The target is an acyl-CoA thioesterase from Nitriliruptor sp., or possibly one domain of it. An antibody Fv sits across its β-strands and neighboring loops, reaching to the N-terminus.

Target: MPTTLRVRFHELDPYGHVNHAVYLTYLEVARIDHLAARGIDLLELAGRTGAQLVVAGIEVDELAAAVAGDELTVTCTLQERRRASARFVQEIHREASVLVRARVRTAMIDPAGRAVALPEELVTAMEGPVAR

Starting Fv: VH: QVQLQQSDAELVKPGASVKISCKASGYSFTDDFLHWVKQKPEQGLEWIGYIIPDIGKTKYNEKFKGKATLTADKSSSTAYMQLNSLTSEDSAVYFCKMSPFDYWGQGTTLTVSS VL: DIVMTQSQKFMSTSLGNRVSVTCKASQNVGREVAWFQQKPGQSPKTLIYSASYRLSGVPDRFTGSGSGTDFTLTINNVQSEDLAEYFCQQTEGVPVTFGGGTKLEIK

Predicted structure:
């Protein structure tokens, strides 16, 4: 399920455009929502498995600015899955206009900072349809 | 590897309706904007509209309102475009295209012939 | 509707040359222009988005430039596989609109 949101006034930089760091927050919420719609609570998973899904790398192209009152749709699409990591492609839209395009690599990390295999249930969620 | 597979070419009579499918494989088909584009021989591309399959939200080019209806089936990762009241002007190749990946389906040729 | 105009319907060139395909928008579209390549009998392929961003896997010899109303796709060192039709597209406004296309022929 894509995340829909409206730009809030306090999210703006001094020039009236969405702060570039705020776009990262929109992208993160969309990844969380994407997995939640597929039955995965990342906090619960981390508590049960002892490992966390973290951002290992992110590339962001800010193609056009969003302003206060814009209604945005943030997409989250699995591009690639490896044993211990997954890469998402994400876009932030205002209607047909793509304002931001991002490529996000996530990795499953244990408390020692070592990469560990993605849990099977997480893999199923990333690759499967929306759960009820 | 993400692929968009469209249904086979159609030959239909004027006045009929047709439903063209676009199936995604190797990928979850719910968060995206899926666009439909028309291409007539020796013509450019013409945007029909998009659907966001997960929520069923659609946006249409005004020119195609009443002609095209976009739907999606999330459980089968398949989008559909129904074209109604067909005329020879609807004879074209129709493509689906997925954002954020810039993948295009292989195209579905529609021939409307009396 | 925003009209995208590609004034050259056909262009002919030789291997190794530089060619420029132009596209003009009827109003300011910022940088919200994409370029597509369509080889005979194939579906379109995205080359450039946001005027100048090359999609992953697209050769460096393809470059995009422009903003506002005037946009250019430049192909350096033209190769035989570049025989195709090239389209621009704007997404600033709804409906999304495309240029009429430019067919590139290799002598």
């Amino acid at each position: 399920m894509p995340t829909t949101l409206r730009v809030r006034f306090h999210e703006l930089d001094p020039y009236g455009h969405v702060n570039h760091a705020v776009y990262l927050t929109y992208l993160e919420v969309a990844r969380i929502d994407h997995l939640a719609a597929r039955g995965i609570d990342l906090l619960e998973l981390a508590g049960r498995t002892g490992a966390q899904l973290v951002v290992a790398g992110i590339e962001v192209d800010e193609l056009a600015a969003a302003v206060a009152g814009d209604e945005l749709t943030v997409t989250c699409t699995l591009q690639e899955r490896r044993r211990a990591s997954a890469r998402f492609v994400q876009e932030i839209h205002r209607e047909a206009s793509v304002l931001v395009r991002a490529r996000v690599r996530t990795a499953m990390i244990d408390p020692a900072g070592r990469a560990v295999a993605l849990p099977e249930e997480l893999v199923t969620a990333m690759e499967g349809p929306v759960a009820r | 590897q993400v692929q968009l597979q469209q249904s086979d070419a159609e030959l239909v009579k004027p006045g009929a309706s047709v439903k063209i499918s676009c199936k995604a494989s190797g990928y979850s088909f719910t968060d995206d904007f899926l666009h439909w584009v028309k291409q007539k021989p020796e013509q450019g591309l013409e945007w029909i509209g998009y659907i966001i399959p997960d929520i069923g939200k659609t946006k249409y080019n005004e020119k195609f309102k009443g002609k095209a209806t976009l739907t999606a089936d999330k459980s089968s990762s398949t989008a559909y475009m129904q074209l109604n009241s067909l005329t020879s002007e609807d004879s074209a190749v129709y493509f689906c295209k997925m954002s954020p990946f810039d993948y295009w389906g292989q195209g579905t040729t529609l021939t409307v012939s009396s | 509707d925003i009209v995208m105009t590609q004034s050259q319907k056909f262009m002919s060139t030789s291997l190794g040359n530089r060619v420029s395909v132009t596209c003009k928008a009827s109003q300011n579209v910022g940088r919200e222009v994409a370029w597509f390549q369509q080889k005979p009998g194939q579906s379109p392929k995205t080359l450039i988005y946001s005027a100048s961003y090359r999609l992953s896997g697209v050769p460096d010899r393809f470059t995009g430039s422009g903003s506002g109303t005037d946009f250019t796709l430049t192909i350096n060192n033209v190769q035989s596989e570049d025989l195709a039709e090239y389209f621009c597209q704007q997404t600033e406004g709804v409906p999304v609109t495309f240029g009429g296309g430019t067919k590139l022929e290799i002598k």

The structures and binding effects here are all computed, so experiments could tell a different story. Antibody residues carry a VH or VL prefix and are numbered sequentially along each chain, while unprefixed residues belong to the target. Each mutant is built on, and compared with, the best design so far, called the template.

Q: Is a gain, a loss or no change predicted from VH D31N?

A: A loss. In CDR-H1, the aspartate hydrogen-bonds to the backbone of M1 and C76 and nestles against P2 and T75. With asparagine, the Fv has no reliable pose. The two side chains are close in size, which suggests that the carboxylate's charge or its hydrogen-bond acceptors matter.

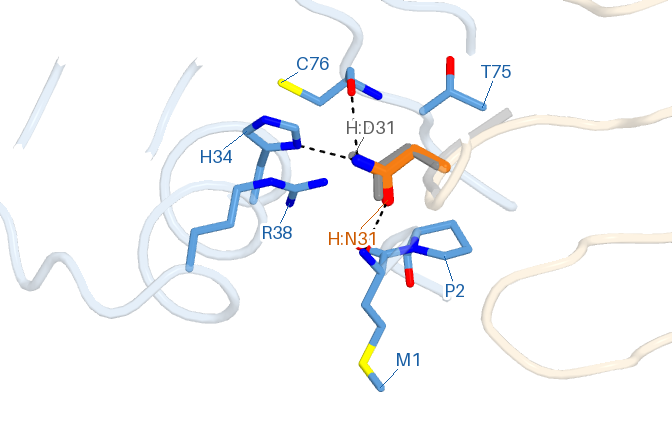
VH D31N near M1, P2, T75 and C76, with the old side chain gray, the new one orange and target residues blue. Here and below, any dashes link polar atoms that lie close in one sampled model; the text follows the consensus of the predictions, so the two can differ.

Q: Does VH T30K weaken predicted binding?

A: Yes, it does. This CDR-H1 threonine only grazes M1, P2 and R38, yet lysine leaves the Fv's placement uncertain. Such faint contacts explain little, though a long, positive side chain may be unwelcome near R38.

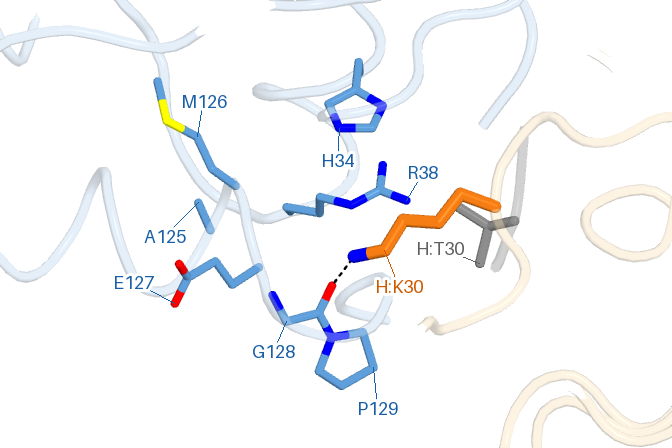
VH T30K with target H34, R38 and E127.

Q: After VH F101V, is the Fv expected to bind more or less avidly?

A: Less avidly, it seems. The CDR-H3 phenylalanine rests on the strand residue T77, and the valine mutant finds no convincing fit. A short, branched side chain probably cannot cover the surface that the ring does.

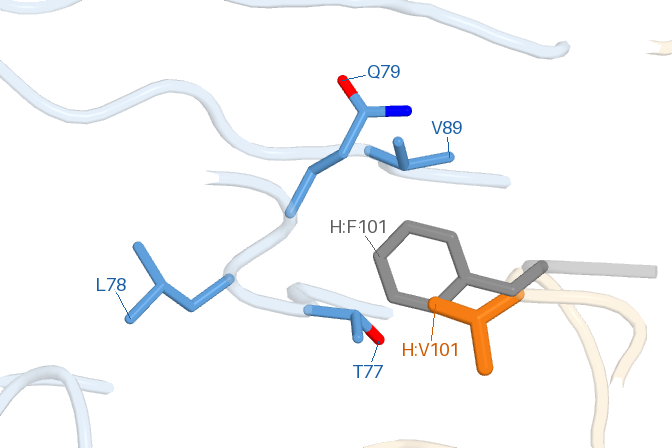
VH F101V with target T77, Q79 and V89.

Q: How does VH P100K affect affinity for the target?

A: Predicted affinity decreases. This proline, also in CDR-H3, lies against V89 and E91. Lysine could in principle pair with E91, but no dependable complex emerges, perhaps because it is too long for the space. The starting Fv remains the template.

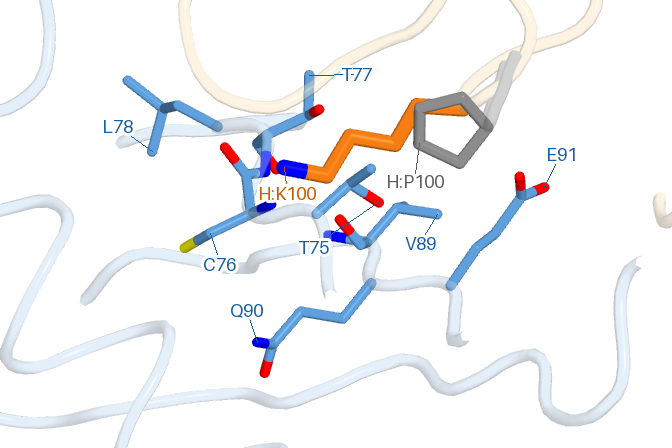
VH P100K laid onto the template's pose, near target T77, V89 and E91.

Q: Are VH I55L and VL L55N together likely to strengthen binding?

A: Yes, likely. In CDR-H2, leucine leans on M1 and P2 as isoleucine does. In CDR-L2, the old leucine just brushes R101, and asparagine makes no lasting contact. VL Y49 also loses its hydrogen bond to D61. These contacts don't explain the gain, and neither mutation can be credited alone. Both enter the template.

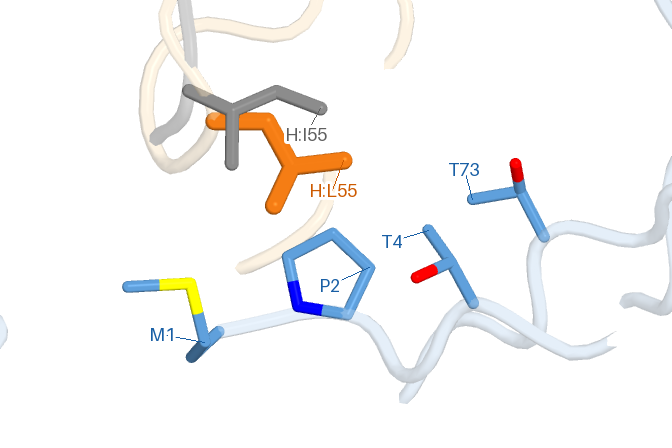
VH I55L with target M1, P2, T4 and T73.

Q: What's the predicted effect of VH L55R on binding?

A: Negative, and strongly so. Leucine's packing against M1 and P2 gives way to an unsettled pose. Isoleucine and leucine both fit here, so these nonpolar target side chains seem to want a compact hydrophobic partner more than a long, charged one.

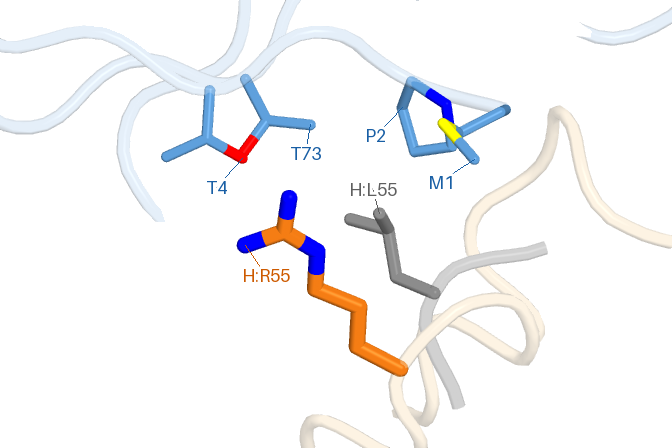
VH L55R with target M1, P2, T4 and T73.

Q: Gain, loss or no change from VL E32M?

A: A predicted gain. The CDR-L1 glutamate forms a salt bridge with R94 and a hydrogen bond with S97. Methionine gives up both to settle against L63 and A64, while the backbone of VL T91 picks up a hydrogen bond to S97. Covering this hydrophobic patch is plausibly worth more than polar bonds that compete with water. The mutation is carried forward.

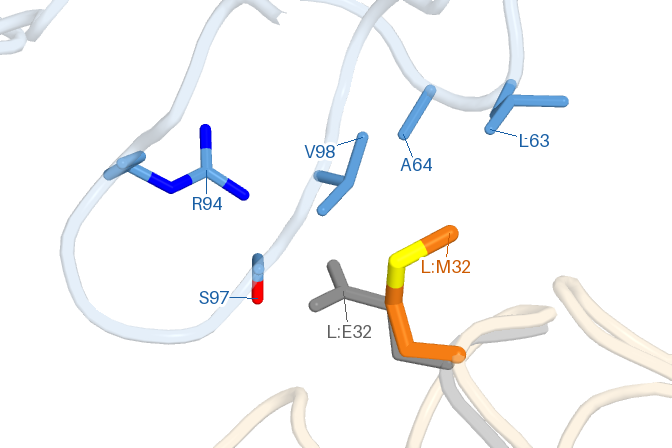
VL E32M with target L63, A64, R94 and S97.

Q: Does VH F33M weaken binding?

A: No, modelled binding looks about the same. The CDR-H1 ring spans T73, T75 and H93, whereas methionine keeps only H93. VH D31 trades its hold on T75 and C76 for a hydrogen bond to H34 and a salt bridge with R38, and VH Y50 gains packing against E95. The changes may simply cancel, and the template keeps phenylalanine.

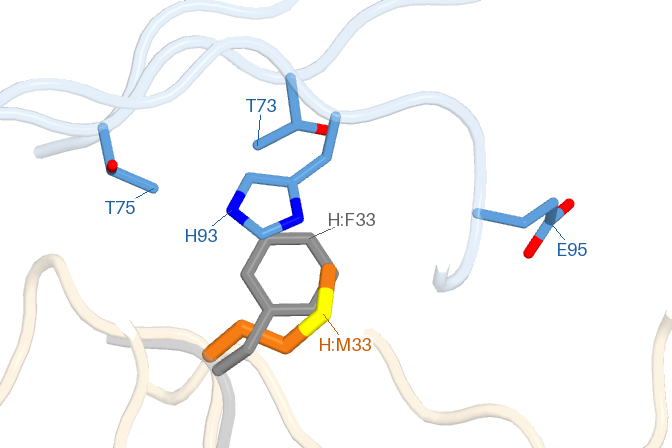
VH F33M with target T73, T75, H93 and E95.

Q: After VH P100A, does the Fv bind more or less avidly?

A: Far more avidly, the prediction suggests. In the current template, proline only skims T77 and E91, whereas alanine packs against T77. VH Y27 now meets E127, VH S28 makes a backbone-to-backbone hydrogen bond with that same residue, and VH D31 hydrogen-bonds to H34, although VH D32 loses its bond to T77.

Given lysine's earlier loss, a reasonable inference is that a small side chain here lets the heavy chain seat more snugly. This mutant becomes the template.

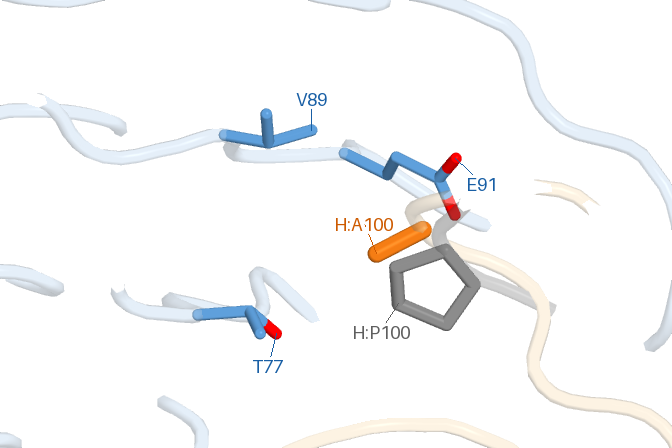
VH P100A with target T77, V89 and E91.

Q: What does VH D31V do to affinity?

A: Computed affinity decreases. Valine still touches M1, P2, H34, C76 and T77, but the aspartate's hydrogen bonds to M1, H34, C76 and T77 vanish. VH T30 also loses its bond to R38, VH I52 leaves P2, and VH L55 leaves M1. Together with the asparagine result, this suggests that neither packing alone nor a neutral amide replaces the carboxylate.

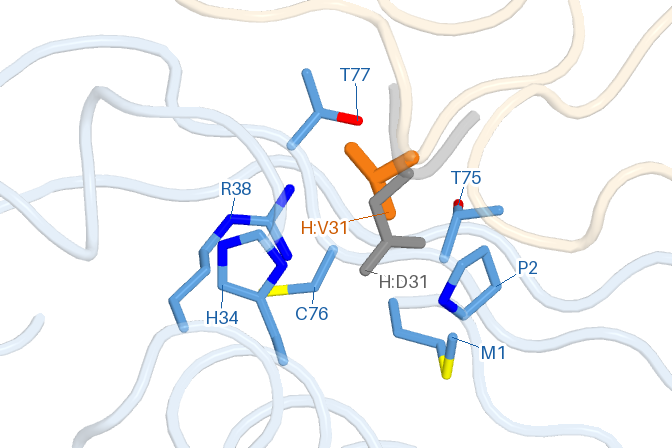
VH D31V with target M1, H34, C76 and T77.

Q: Is VL T91S likely to strengthen binding?

A: No, it is predicted to be about neutral. The CDR-L3 threonine touches A96 and bonds to S97 through its own backbone. Serine drops the A96 contact but keeps that bond and also pairs with the S97 backbone. The link runs through the main chain, which may make the methyl group dispensable. Threonine stays.

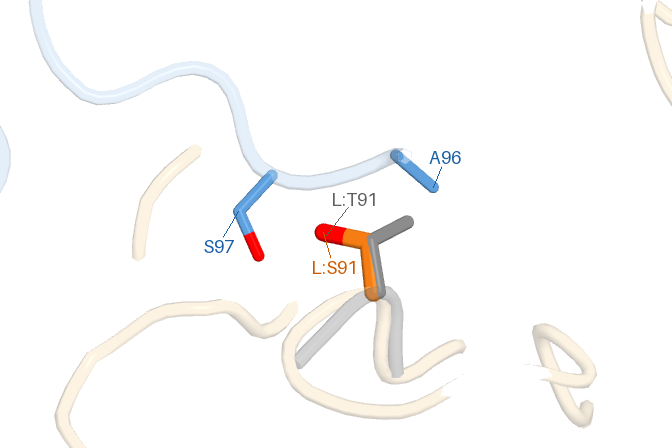
VL T91S with target A96 and S97.

Q: What's the modelled effect of VL S50I on binding?

A: Negative, by a wide margin. The CDR-L2 serine sits against L63, and with isoleucine the Fv can no longer be placed reliably. A hydrophobic partner for L63 sounds attractive, but this position probably lacks room for a bulkier, branched one.

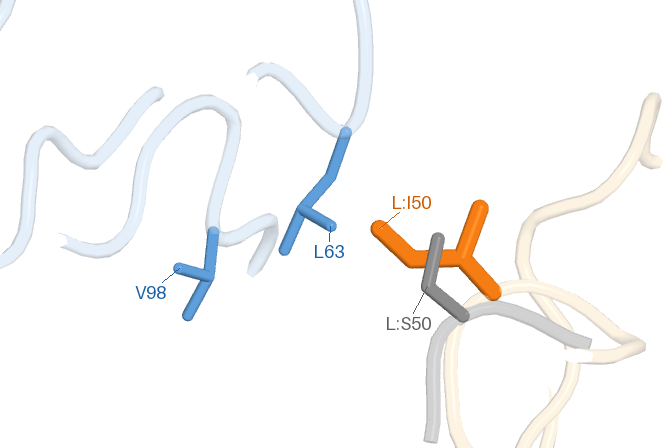
VL S50I laid onto the template's pose, near target L63 and V98.

Q: Does VH Y27I bring a gain, a loss or no change?

A: Essentially no predicted change. The CDR-H1 tyrosine lies against L78, Q79 and E127, while isoleucine hardly reaches T77 and L78. The bond from VH S28 to E127 goes too, as does the contact of VH I52 with P2. The contacts don't explain why these losses cost so little. The template retains tyrosine.

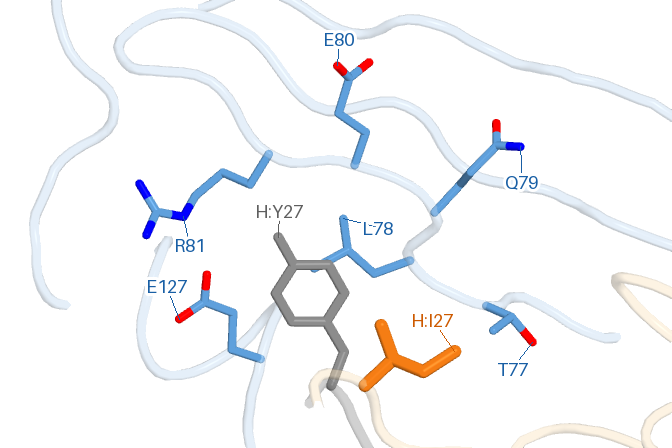
VH Y27I with target T77, L78, Q79 and E127.

Q: Is VL Y49W expected to weaken binding?

A: Yes, greatly. This framework tyrosine presses against L63 and R101, and tryptophan yields no trustworthy pose. Being aromatic is apparently not enough, as the larger double ring may not fit the same space.

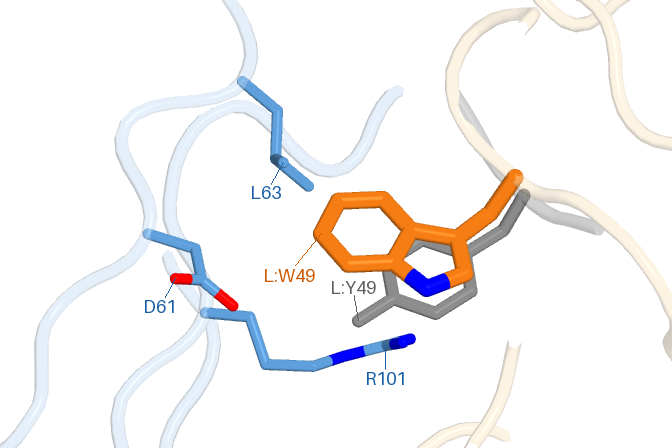
VL Y49W laid onto the template's pose, near target D61, L63 and R101.

Q: After VH F101R, is predicted binding more or less avid?

A: Far less avid. Phenylalanine by now covers T77, Q79 and V89, whereas arginine holds no stable contact. The Fv shifts, separating VH Y27 from Q79 and breaking the hydrogen bonds from VH T30 to R38 and VH D31 to H34. Since valine also fares worse, this surface seems to favor a broad, nonpolar ring.

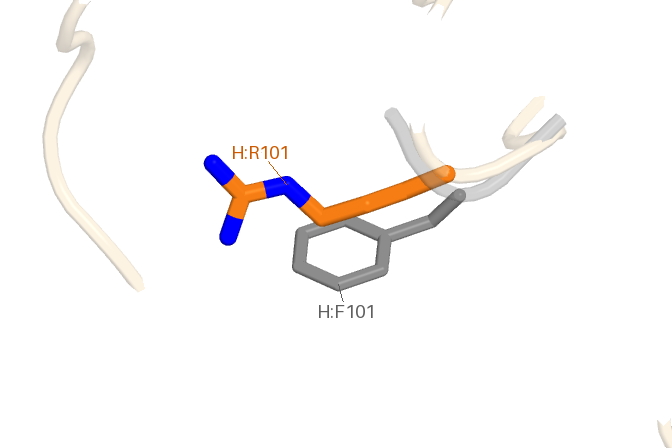
VH F101R with the old binder laid onto the new pose, and no target residue close enough to draw.

The best design overall is the VH P100A mutant, which also carries VH I55L, VL E32M and VL L55N. It is predicted to bind far better than the starting Fv, with a confidently modelled interface.

Final Fv: VH: QVQLQQSDAELVKPGASVKISCKASGYSFTDDFLHWVKQKPEQGLEWIGYIIPDLGKTKYNEKFKGKATLTADKSSSTAYMQLNSLTSEDSAVYFCKMSAFDYWGQGTTLTVSS VL: DIVMTQSQKFMSTSLGNRVSVTCKASQNVGRMVAWFQQKPGQSPKTLIYSASYRNSGVPDRFTGSGSGTDFTLTINNVQSEDLAEYFCQQTEGVPVTFGGGTKLEIK

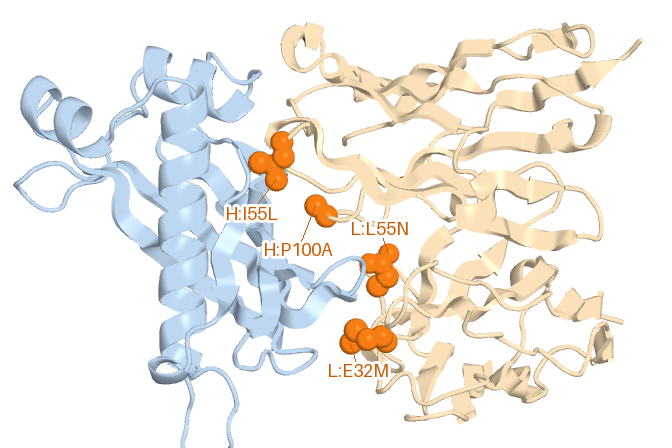
The whole final complex, with the target pale blue, the binder pale orange and the mutated side chains as orange spheres.

So what does this target want? Along the strands, the predictions favor a small alanine at VH 100 beside a phenylalanine at VH 101, both resting on T77. Near the N-terminus, they favor aspartate at VH 31 for its hydrogen bonds and an aliphatic side chain at VH 55 against M1 and P2. Around L63, they prefer methionine at VL 32, tyrosine at VL 49 and a small serine at VL 50.

VH 27, VH 33 and VL 91 each tolerate the one substitute tried. The predictions argue against long, positive side chains at VH 30, 55, 100 and 101, extra bulk at VL 49 and 50, and giving up either the VH 31 carboxylate or the VH 101 ring.